The target is an iron-binding CDGSH zinc finger protein from Gammaproteobacteria.

Target sequence: MSQPNILTIRPDGPLQFEGDLTLQDADGNVLLQGNEAWLCRCGRSRDKPYCDGAHKHCGFTDPAVFEDTRGESLQSDSGHLTLIVKQNAMLLVKGPLTLVSRDGQSGSTRNRTALCRCGESKNKPFCDASHNACGFRG

Starting nanobody, numbered sequentially along the chain: QVQLVESGGGLVQVGGSLRLSCVVSGSYSSIRYIGWYRQAPGKRREMVADINGRGRTEYAGSVKGRFTISRDNAKKTSYLQMNNVKPEDTGVYYCRLIAASFYWGQGTQVTVSS

In silico complex, binder last:
């Protein structure tokens, strides 16, 4: 029986995915296939899209307190999660996903979402297109 | 319906010990995490400890070495053993289950007195 896909949003830190995952780039090349991925959301990793610890030293702050006005009931309790790294832009997530903050402040469920990679969204962890204004590369 | 029921809270003297229990009942998907959180008056809720389906644990720095989380899968119960308690451990302790969805218990009060 497949386990649920969980995103844990760490305060001042990365996106921690657990589940049945395929991570691919914008061209469709598979970067990772497995059950865990730690992805950068601060915009400063030298090993993008992966977290390399840069968030600890780059001044990135986010308490992982959020309200998801676009949250929805899961279409399935489990399933495959596709993570697509859009070049110089967001992380697109397709599939059933339970999102929680590490500290228990916030939570939601989604069947599709776009997540900030640049560190500048005003609606963290979700993308608000700030990557365009800030000149994000990665 | 998923229900989490915490128990074992109460008054405990500084330096003493207390064991909290969280019993999970109802129909839910495979468990990814079960954890303990606490909230003092006027403060944000904070993580205390959690344990995943394979038994891996994580603790807040403020309780590491003093508190131990465990689980009994047969009884669908998580335990938080609190040793050498301090006044700052006072608060309402909540159990959280993460599966396809996430669920909270209603909490149990822990009061540390001198």
């Amino acid at each position: 029986m497949s386990q649920p896909n969980i995103l844990t949003i760490r305060p001042d830190g990365p996106l921690q995915f657990e589940g049945d995952l395929t991570l691919q780039d914008a061209d469709g090349n598979v970067l990772l296939q497995g059950n865990e991925a730690w992805l950068c959301r601060c915009g400063r990793s030298r090993d993008k899209p992966y977290c390399d610890g840069a968030h600890k030293h780059c001044g990135f702050t986010d308490p992982a307190v959020f309200e998801d006005t676009r949250g929805e009931s899961l279409q399935s309790d489990s399933g495959h999660l596709t993570l697509i790294v859009k070049q110089n832009a967001m992380l697109l997530v397709k599939g059933p996903l339970t999102l929680v903050s590490r500290d228990g402040q916030s939570g939601s469920t989604r069947n599709r979402t776009a997540l900030c990679r640049c560190g500048e969204s005003k609606n963290k962890p979700f993308c608000d297109a700030s990557h365009n204004a800030c000149g994000f590369r990665g | 319906q998923v229900q989490l029921v915490e128990s074992g809270g109460g008054l405990v003297q500084v330096g003493g010990s207390l064991r909290l229990s969280c019993v999970v009942s109802g129909s839910y998907s495979s468990i990814r995490y079960i954890g303990w959180y606490r909230q003092a008056p006027g403060k944000r809720r904070e993580m205390v400890a959690d344990i995943n389906g394979r038994g891996r644990t994580e603790y807040a720095g403020s309780v590491k070495g003093r508190f131990t989380i465990s689980r009994d899968n047969a009884k669908k119960t998580s335990y938080l053993q609190m040793n050498n308690v301090k006044p700052e451990d006072t608060g309402v302790y909540y159990c959280r289950l993460i599966a396809a969805s996430f669920y909270w218990g209603q909490g149990t009060q822990v009061t540390v007195s001198s």

All structures and binding effects described here are predicted by computation, and none is measured in a laboratory.

## Round 1: CDR1 and CDR2

What does Ser30→Thr + Arg54→Asn do to the starting nanobody? Computed binding goes up, and this variant becomes the parent for further mutations. Ser30 only grazes the target's N-terminus, whereas Thr30, with its extra methyl group, rests against target Gln3. Binder Met47 also gains contact with target Arg102. Position 54 has no lasting contact before or after, but neither mutation is tested alone.

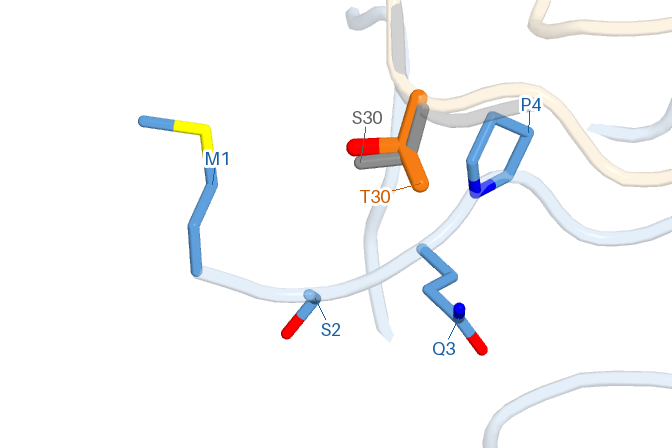
Ser30→Thr beside target Met1, Ser2, Gln3 and Pro4, with the old side chain gray, the new one orange and target residues blue. Throughout, dashed lines are the polar contacts of just the one model drawn; a bond that most other predictions lack is treated as absent in the text.

## Round 2: Aromatic rings

How does Tyr33→Phe + Ser101→Trp fare? It ranks far lower, so the parent stays. Phenylalanine lacks the hydroxyl with which Tyr33 hydrogen-bonds to target Glu18, and tryptophan adds bulk where Ser101 just brushes target Thr98. Either could be costly, but the variant has no reliable modelled placement to inspect.

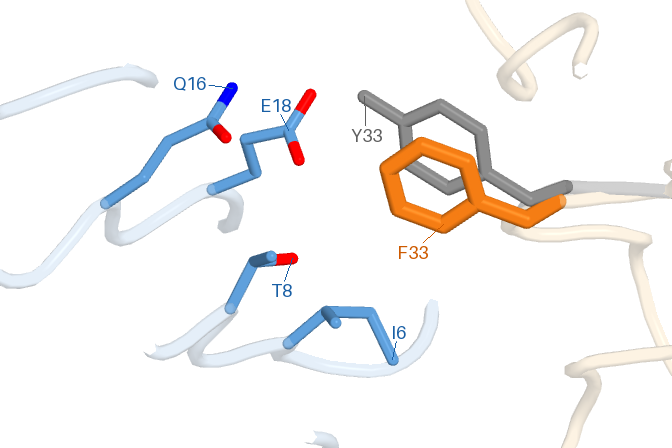
Tyr33→Phe, overlaid on the parent's pose, near target Ile6, Thr8, Gln16 and Glu18.

## Round 3: Leucine and serine

What about Tyr33→Leu + Phe102→Ser? The pair is predicted to be strongly deleterious, and its binding geometry is uncertain. Leucine cannot hydrogen-bond to target Glu18 through its side chain, and serine is probably too small to cover target Val100, Gly107 and Ser108 as Phe102 does.

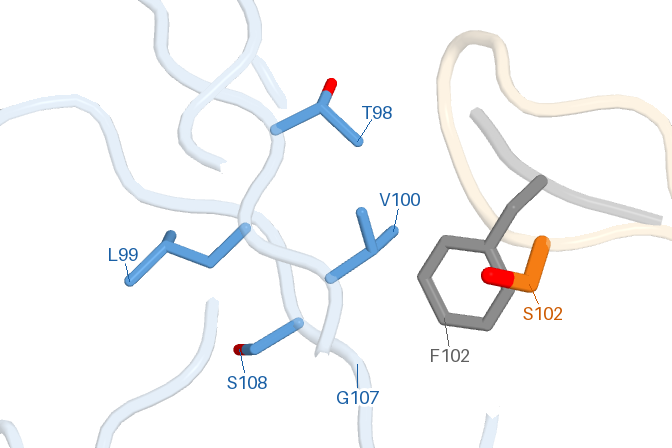
Phe102→Ser, overlaid on the parent's pose, near target Val100, Gly107 and Ser108.

## Round 4: Phenylalanine and serine

And if position 33 keeps a ring, in Tyr33→Phe + Phe102→Ser? Computed binding again goes down sharply, with no dependable pose. A ring at 33 is therefore not enough when both its hydroxyl and the ring at 102 are gone.

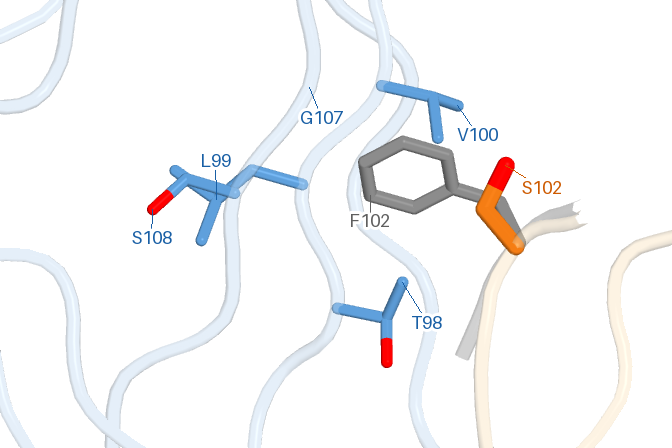
Phe102→Ser, superimposed on the parent's pose, beside target Thr98, Val100 and Ser108.

## Round 5: Neighbours in CDR1

Where does Arg32→Asn + Tyr33→Phe rank? Far lower than the parent, and without a trustworthy placement. In the parent, Arg32 hydrogen-bonds to target Gln3 and the backbones of Pro4 and Glu18, while lying against Gln3, Pro4 and Ile6. Asparagine probably lacks that reach, though the missing hydroxyl at 33 may also contribute.

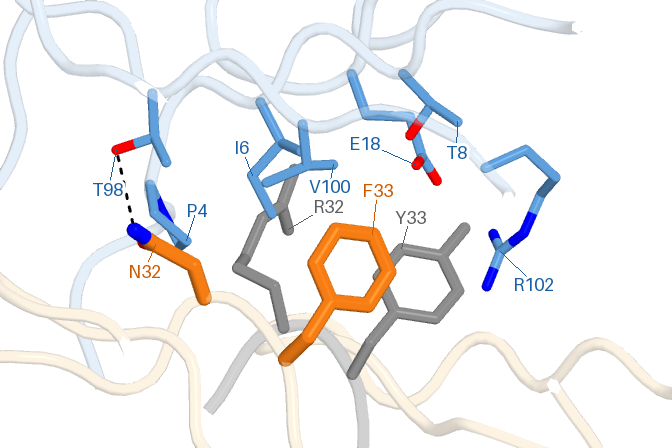
Arg32→Asn + Tyr33→Phe among target Pro4, Ile6, Glu18 and Val100.

## Round 6: The CDR3 alanines

What follows from Ala99→Ser + Ala100→Tyr? Computed binding goes down steeply. Ser99 stays as lightly engaged as alanine, while Tyr100 keeps the contacts with target Pro4, Asp77 and Thr98 and adds Ser78. Elsewhere, binder Ser29 leaves target Asp77 and binder Met47 leaves target Arg102, whose backbone gains a hydrogen bond from binder Tyr37. These mixed changes do not clearly explain so large a drop.

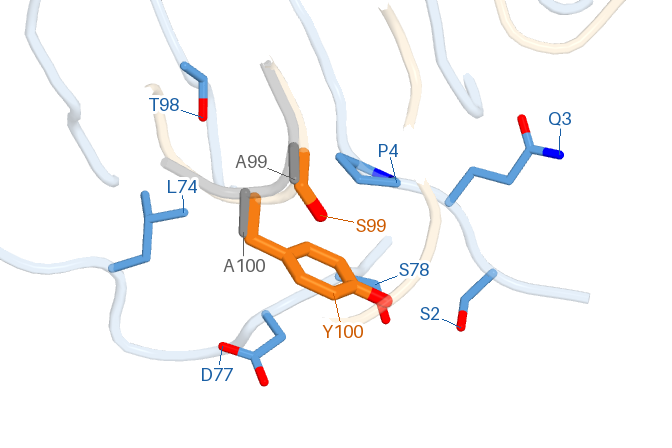
Ala99→Ser + Ala100→Tyr near target Pro4, Asp77, Ser78 and Thr98.

## Round 7: Position 32

What does Arg32→Leu do by itself? It is predicted to be strongly deleterious. Leucine still touches target Pro4 and Ile6, but the hydrogen bonds to Gln3 and the target backbone disappear, and new contacts from binder Tyr33 and Tyr37 do not compensate. This suggests that arginine's polar tip matters beyond the packing of its stalk.

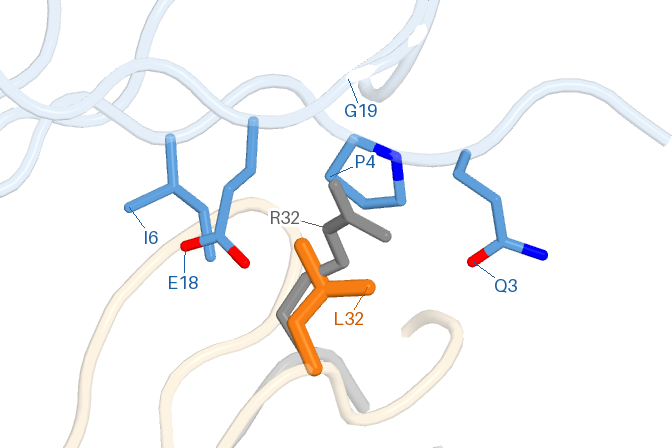
Arg32→Leu beside target Gln3, Pro4, Ile6 and Glu18.

## Round 8: Position 30

How does Thr30→Leu compare with the parent? It ranks far lower and cannot be placed with confidence. Threonine sits against target Gln3. Since the starting serine also allows a modelled complex, the site may prefer a small, polar side chain to a larger, greasy one.

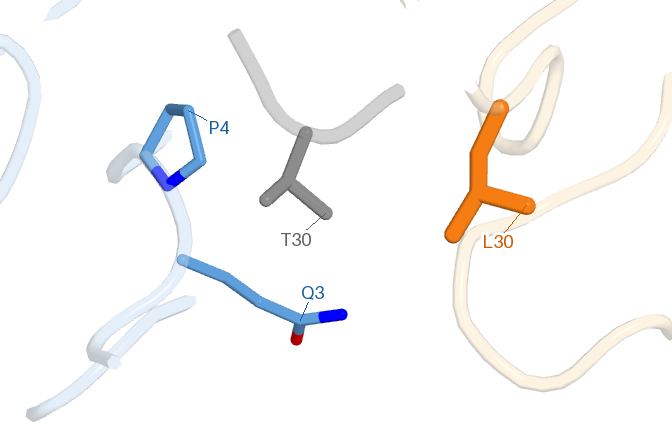
Thr30→Leu, overlaid on the parent's pose, next to target Gln3 and Pro4.

## Round 9: CDR2 and CDR3

Which way does Glu58→Tyr + Ala100→Val move computed binding? It goes down a long way, and the pose becomes uncertain. Neutral tyrosine cannot replace the salt bridges from Glu58 to target Arg10 and Arg102. Branched valine might also crowd target Pro4 and Asp77, so the cause is unresolved.

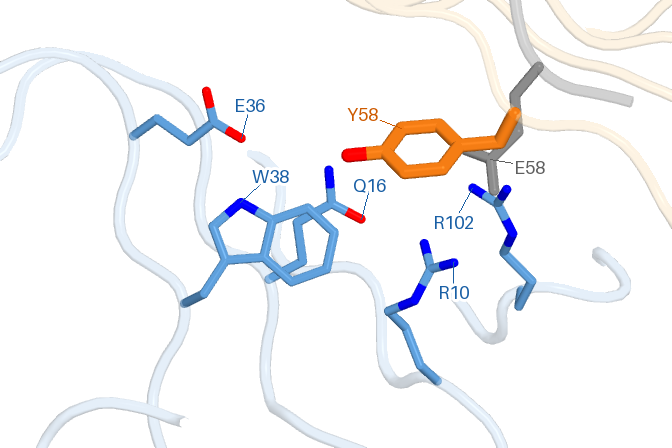
Glu58→Tyr near target Arg10, Glu36, Trp38 and Arg102.

## Round 10: Aspartate and methionine

What is the effect of Glu58→Asp + Phe102→Met? The variant ranks far lower, with no convincing placement. Aspartate keeps the charge but may fall short of the target's arginines, and flexible methionine may fit target Val100 and Gly107 less well than a flat ring. Preserving charge and hydrophobicity is not sufficient for this pair.

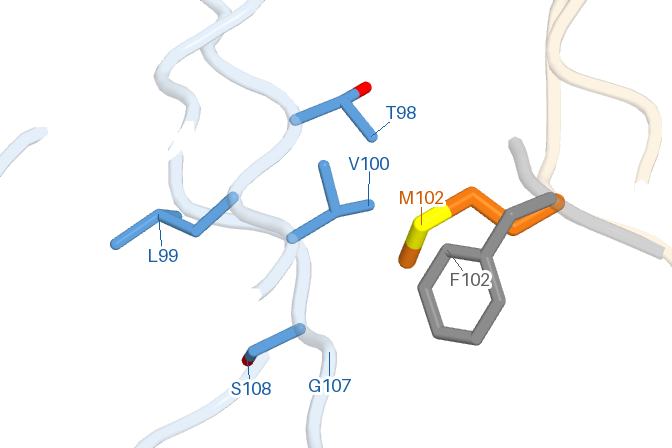
Phe102→Met, overlaid on the parent's pose, near target Val100, Gly107 and Ser108.

## Round 11: Position 33

What happens with Tyr33→His? It is predicted to be beneficial and is carried into the new parent. Histidine keeps the hydrogen bond to target Glu18, with less packing. At target Arg102, binder Tyr37 gains a bond to the backbone while binder Met47 loses contact. A side-chain donor for Glu18 thus seems useful, which fits the phenylalanine and leucine variants, although each of those carries a second mutation.

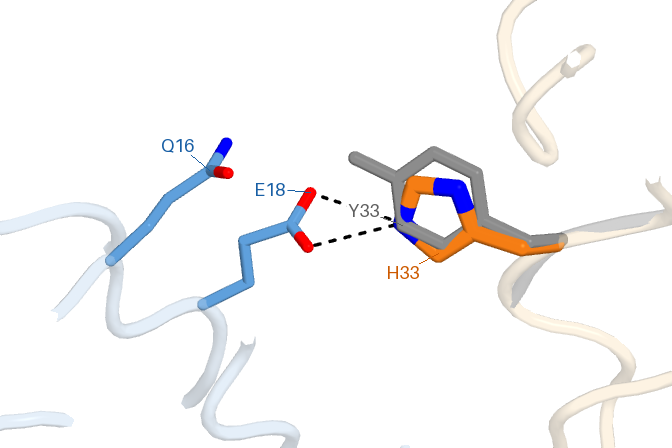
Tyr33→His beside target Gln16 and Glu18.

## Round 12: Two glycines

How does this parent respond to Ala100→Gly + Ser101→Gly? Computed binding goes down, and the pair is dropped. The backbone hydrogen bond to target Thr98 passes from position 100 to Gly101, but Gly100 only skims target Pro4 and Asp77, where alanine sat firmly. Lost packing or a looser loop may outweigh the contacts gained by binder Ser29 and Phe102.

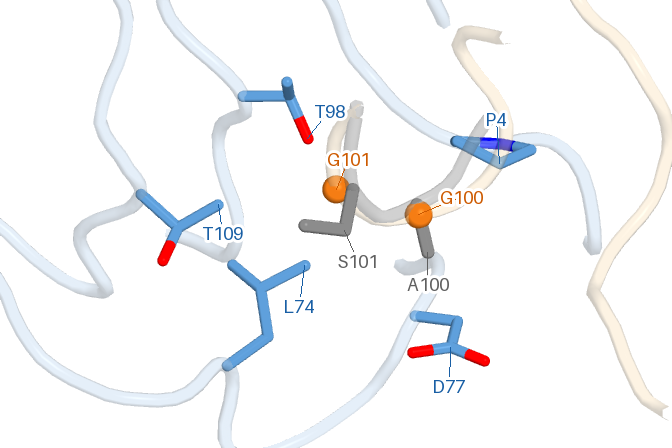
Ala100→Gly + Ser101→Gly near target Pro4, Leu74, Asp77 and Thr98.

## Round 13: Valine and glycine

And Ile98→Val + Ser101→Gly? This pair ranks higher and gives the new parent. Val98 retains isoleucine's contacts with target Ile6 and Val100. The backbones of binder Ala99 and Gly101 now hydrogen-bond to target Thr98, taking over from Ala100. Glycine may help the loop settle against this strand when Ala100 is present, but its contribution cannot be separated from valine's.

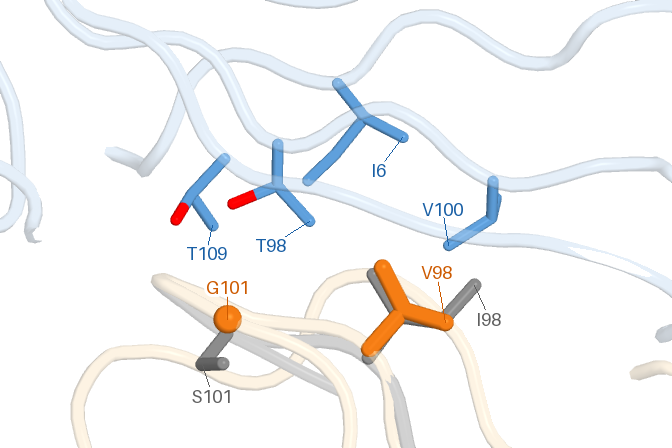
Ile98→Val + Ser101→Gly beside target Ile6, Thr98, Val100 and Thr109.

## Round 14: Position 56

What does Arg56→His bring? It is predicted to be neutral, and the parent keeps arginine. Arg56 makes only glancing contact with target Glu36 and histidine has no consistent partner, so little appears to be at stake.

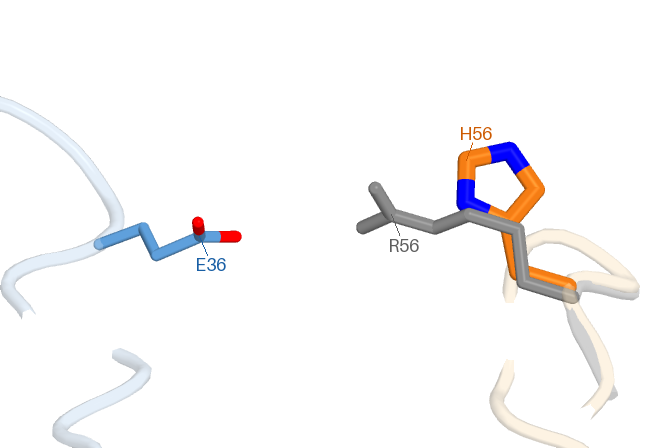
Arg56→His near target Glu36.

## Round 15: Leucine and tryptophan

Where does Arg32→Leu + Val98→Trp land? It ranks far lower. Leu32 touches target Gln3 but loses arginine's hydrogen bonds, while Trp98 still meets target Ile6 and Val100. New polar contacts appear elsewhere, but binder Ser29 and Ala100 lose packing. Arg32→Leu alone is very costly in round 7, so tryptophan's own effect is unknown.

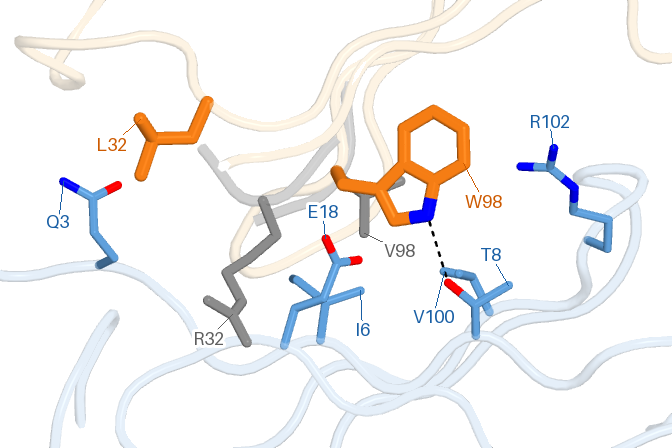
Arg32→Leu + Val98→Trp, with the parent overlaid on the new pose, near target Gln3, Ile6, Glu18 and Val100.

## Round 16: Lysine and aspartate

What comes of Arg32→Lys + Phe102→Asp? Computed binding goes down sharply, and the parent stays. Lysine keeps the hydrogen bond to target Gln3 but misses the backbone of Pro4. Asp102 retains only target Val100, losing Thr98, Gly107 and Ser108. A charge against that nonpolar side chain is plausibly unfavorable, though both mutations may contribute.

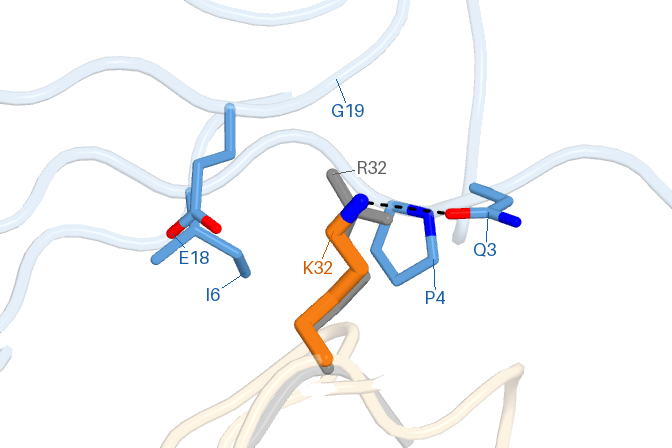
Arg32→Lys beside target Gln3, Pro4, Ile6 and Glu18.

## What the predictions favor

The best design comes from round 13 and ranks far higher than the start. It carries Ser30→Thr + Tyr33→His + Arg54→Asn + Ile98→Val + Ser101→Gly, and its interface is modelled with confidence.

Final sequence: QVQLVESGGGLVQVGGSLRLSCVVSGSYSTIRHIGWYRQAPGKRREMVADINGNGRTEYAGSVKGRFTISRDNAKKTSYLQMNNVKPEDTGVYYCRLVAAGFYWGQGTQVTVSS

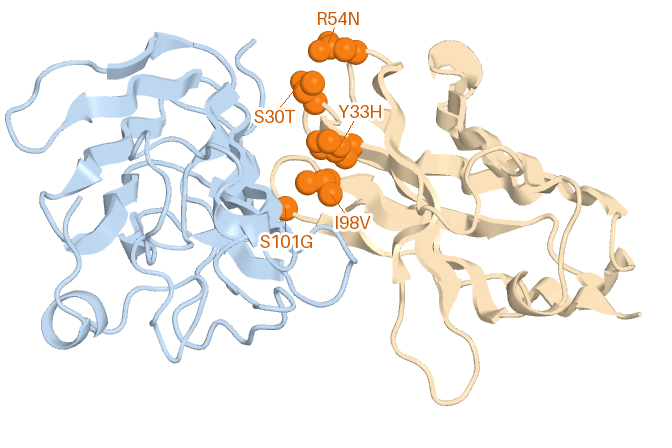
The final complex, with the target pale blue, the binder pale orange and side chains that differ from the start as orange spheres.

For the target's polar sites, the predictions favor arginine at binder position 32 to bond with Gln3 and the nearby backbone. They also favor a donor at 33 facing target Glu18, with histidine ahead of tyrosine, and a small residue such as threonine at 30. Paired mutations suggest keeping glutamate at 58 for target Arg10 and Arg102.

Around target Ile6 and Val100, the favored combination is a compact hydrophobic residue at 98 and phenylalanine at 102, linked by Ala99, Ala100 and Gly101, a stretch whose backbone bonds to target Thr98. This evidence also comes from pairs. The binder's framework residues Tyr37, Arg45 and Trp104 engage the target loop from Arg102 to Gln105, but are untested.

The predictions argue against leucine at 30 or 32 and, less directly, against removing the donor at 33, replacing the ring at 102, or making position 100 larger or smaller than alanine.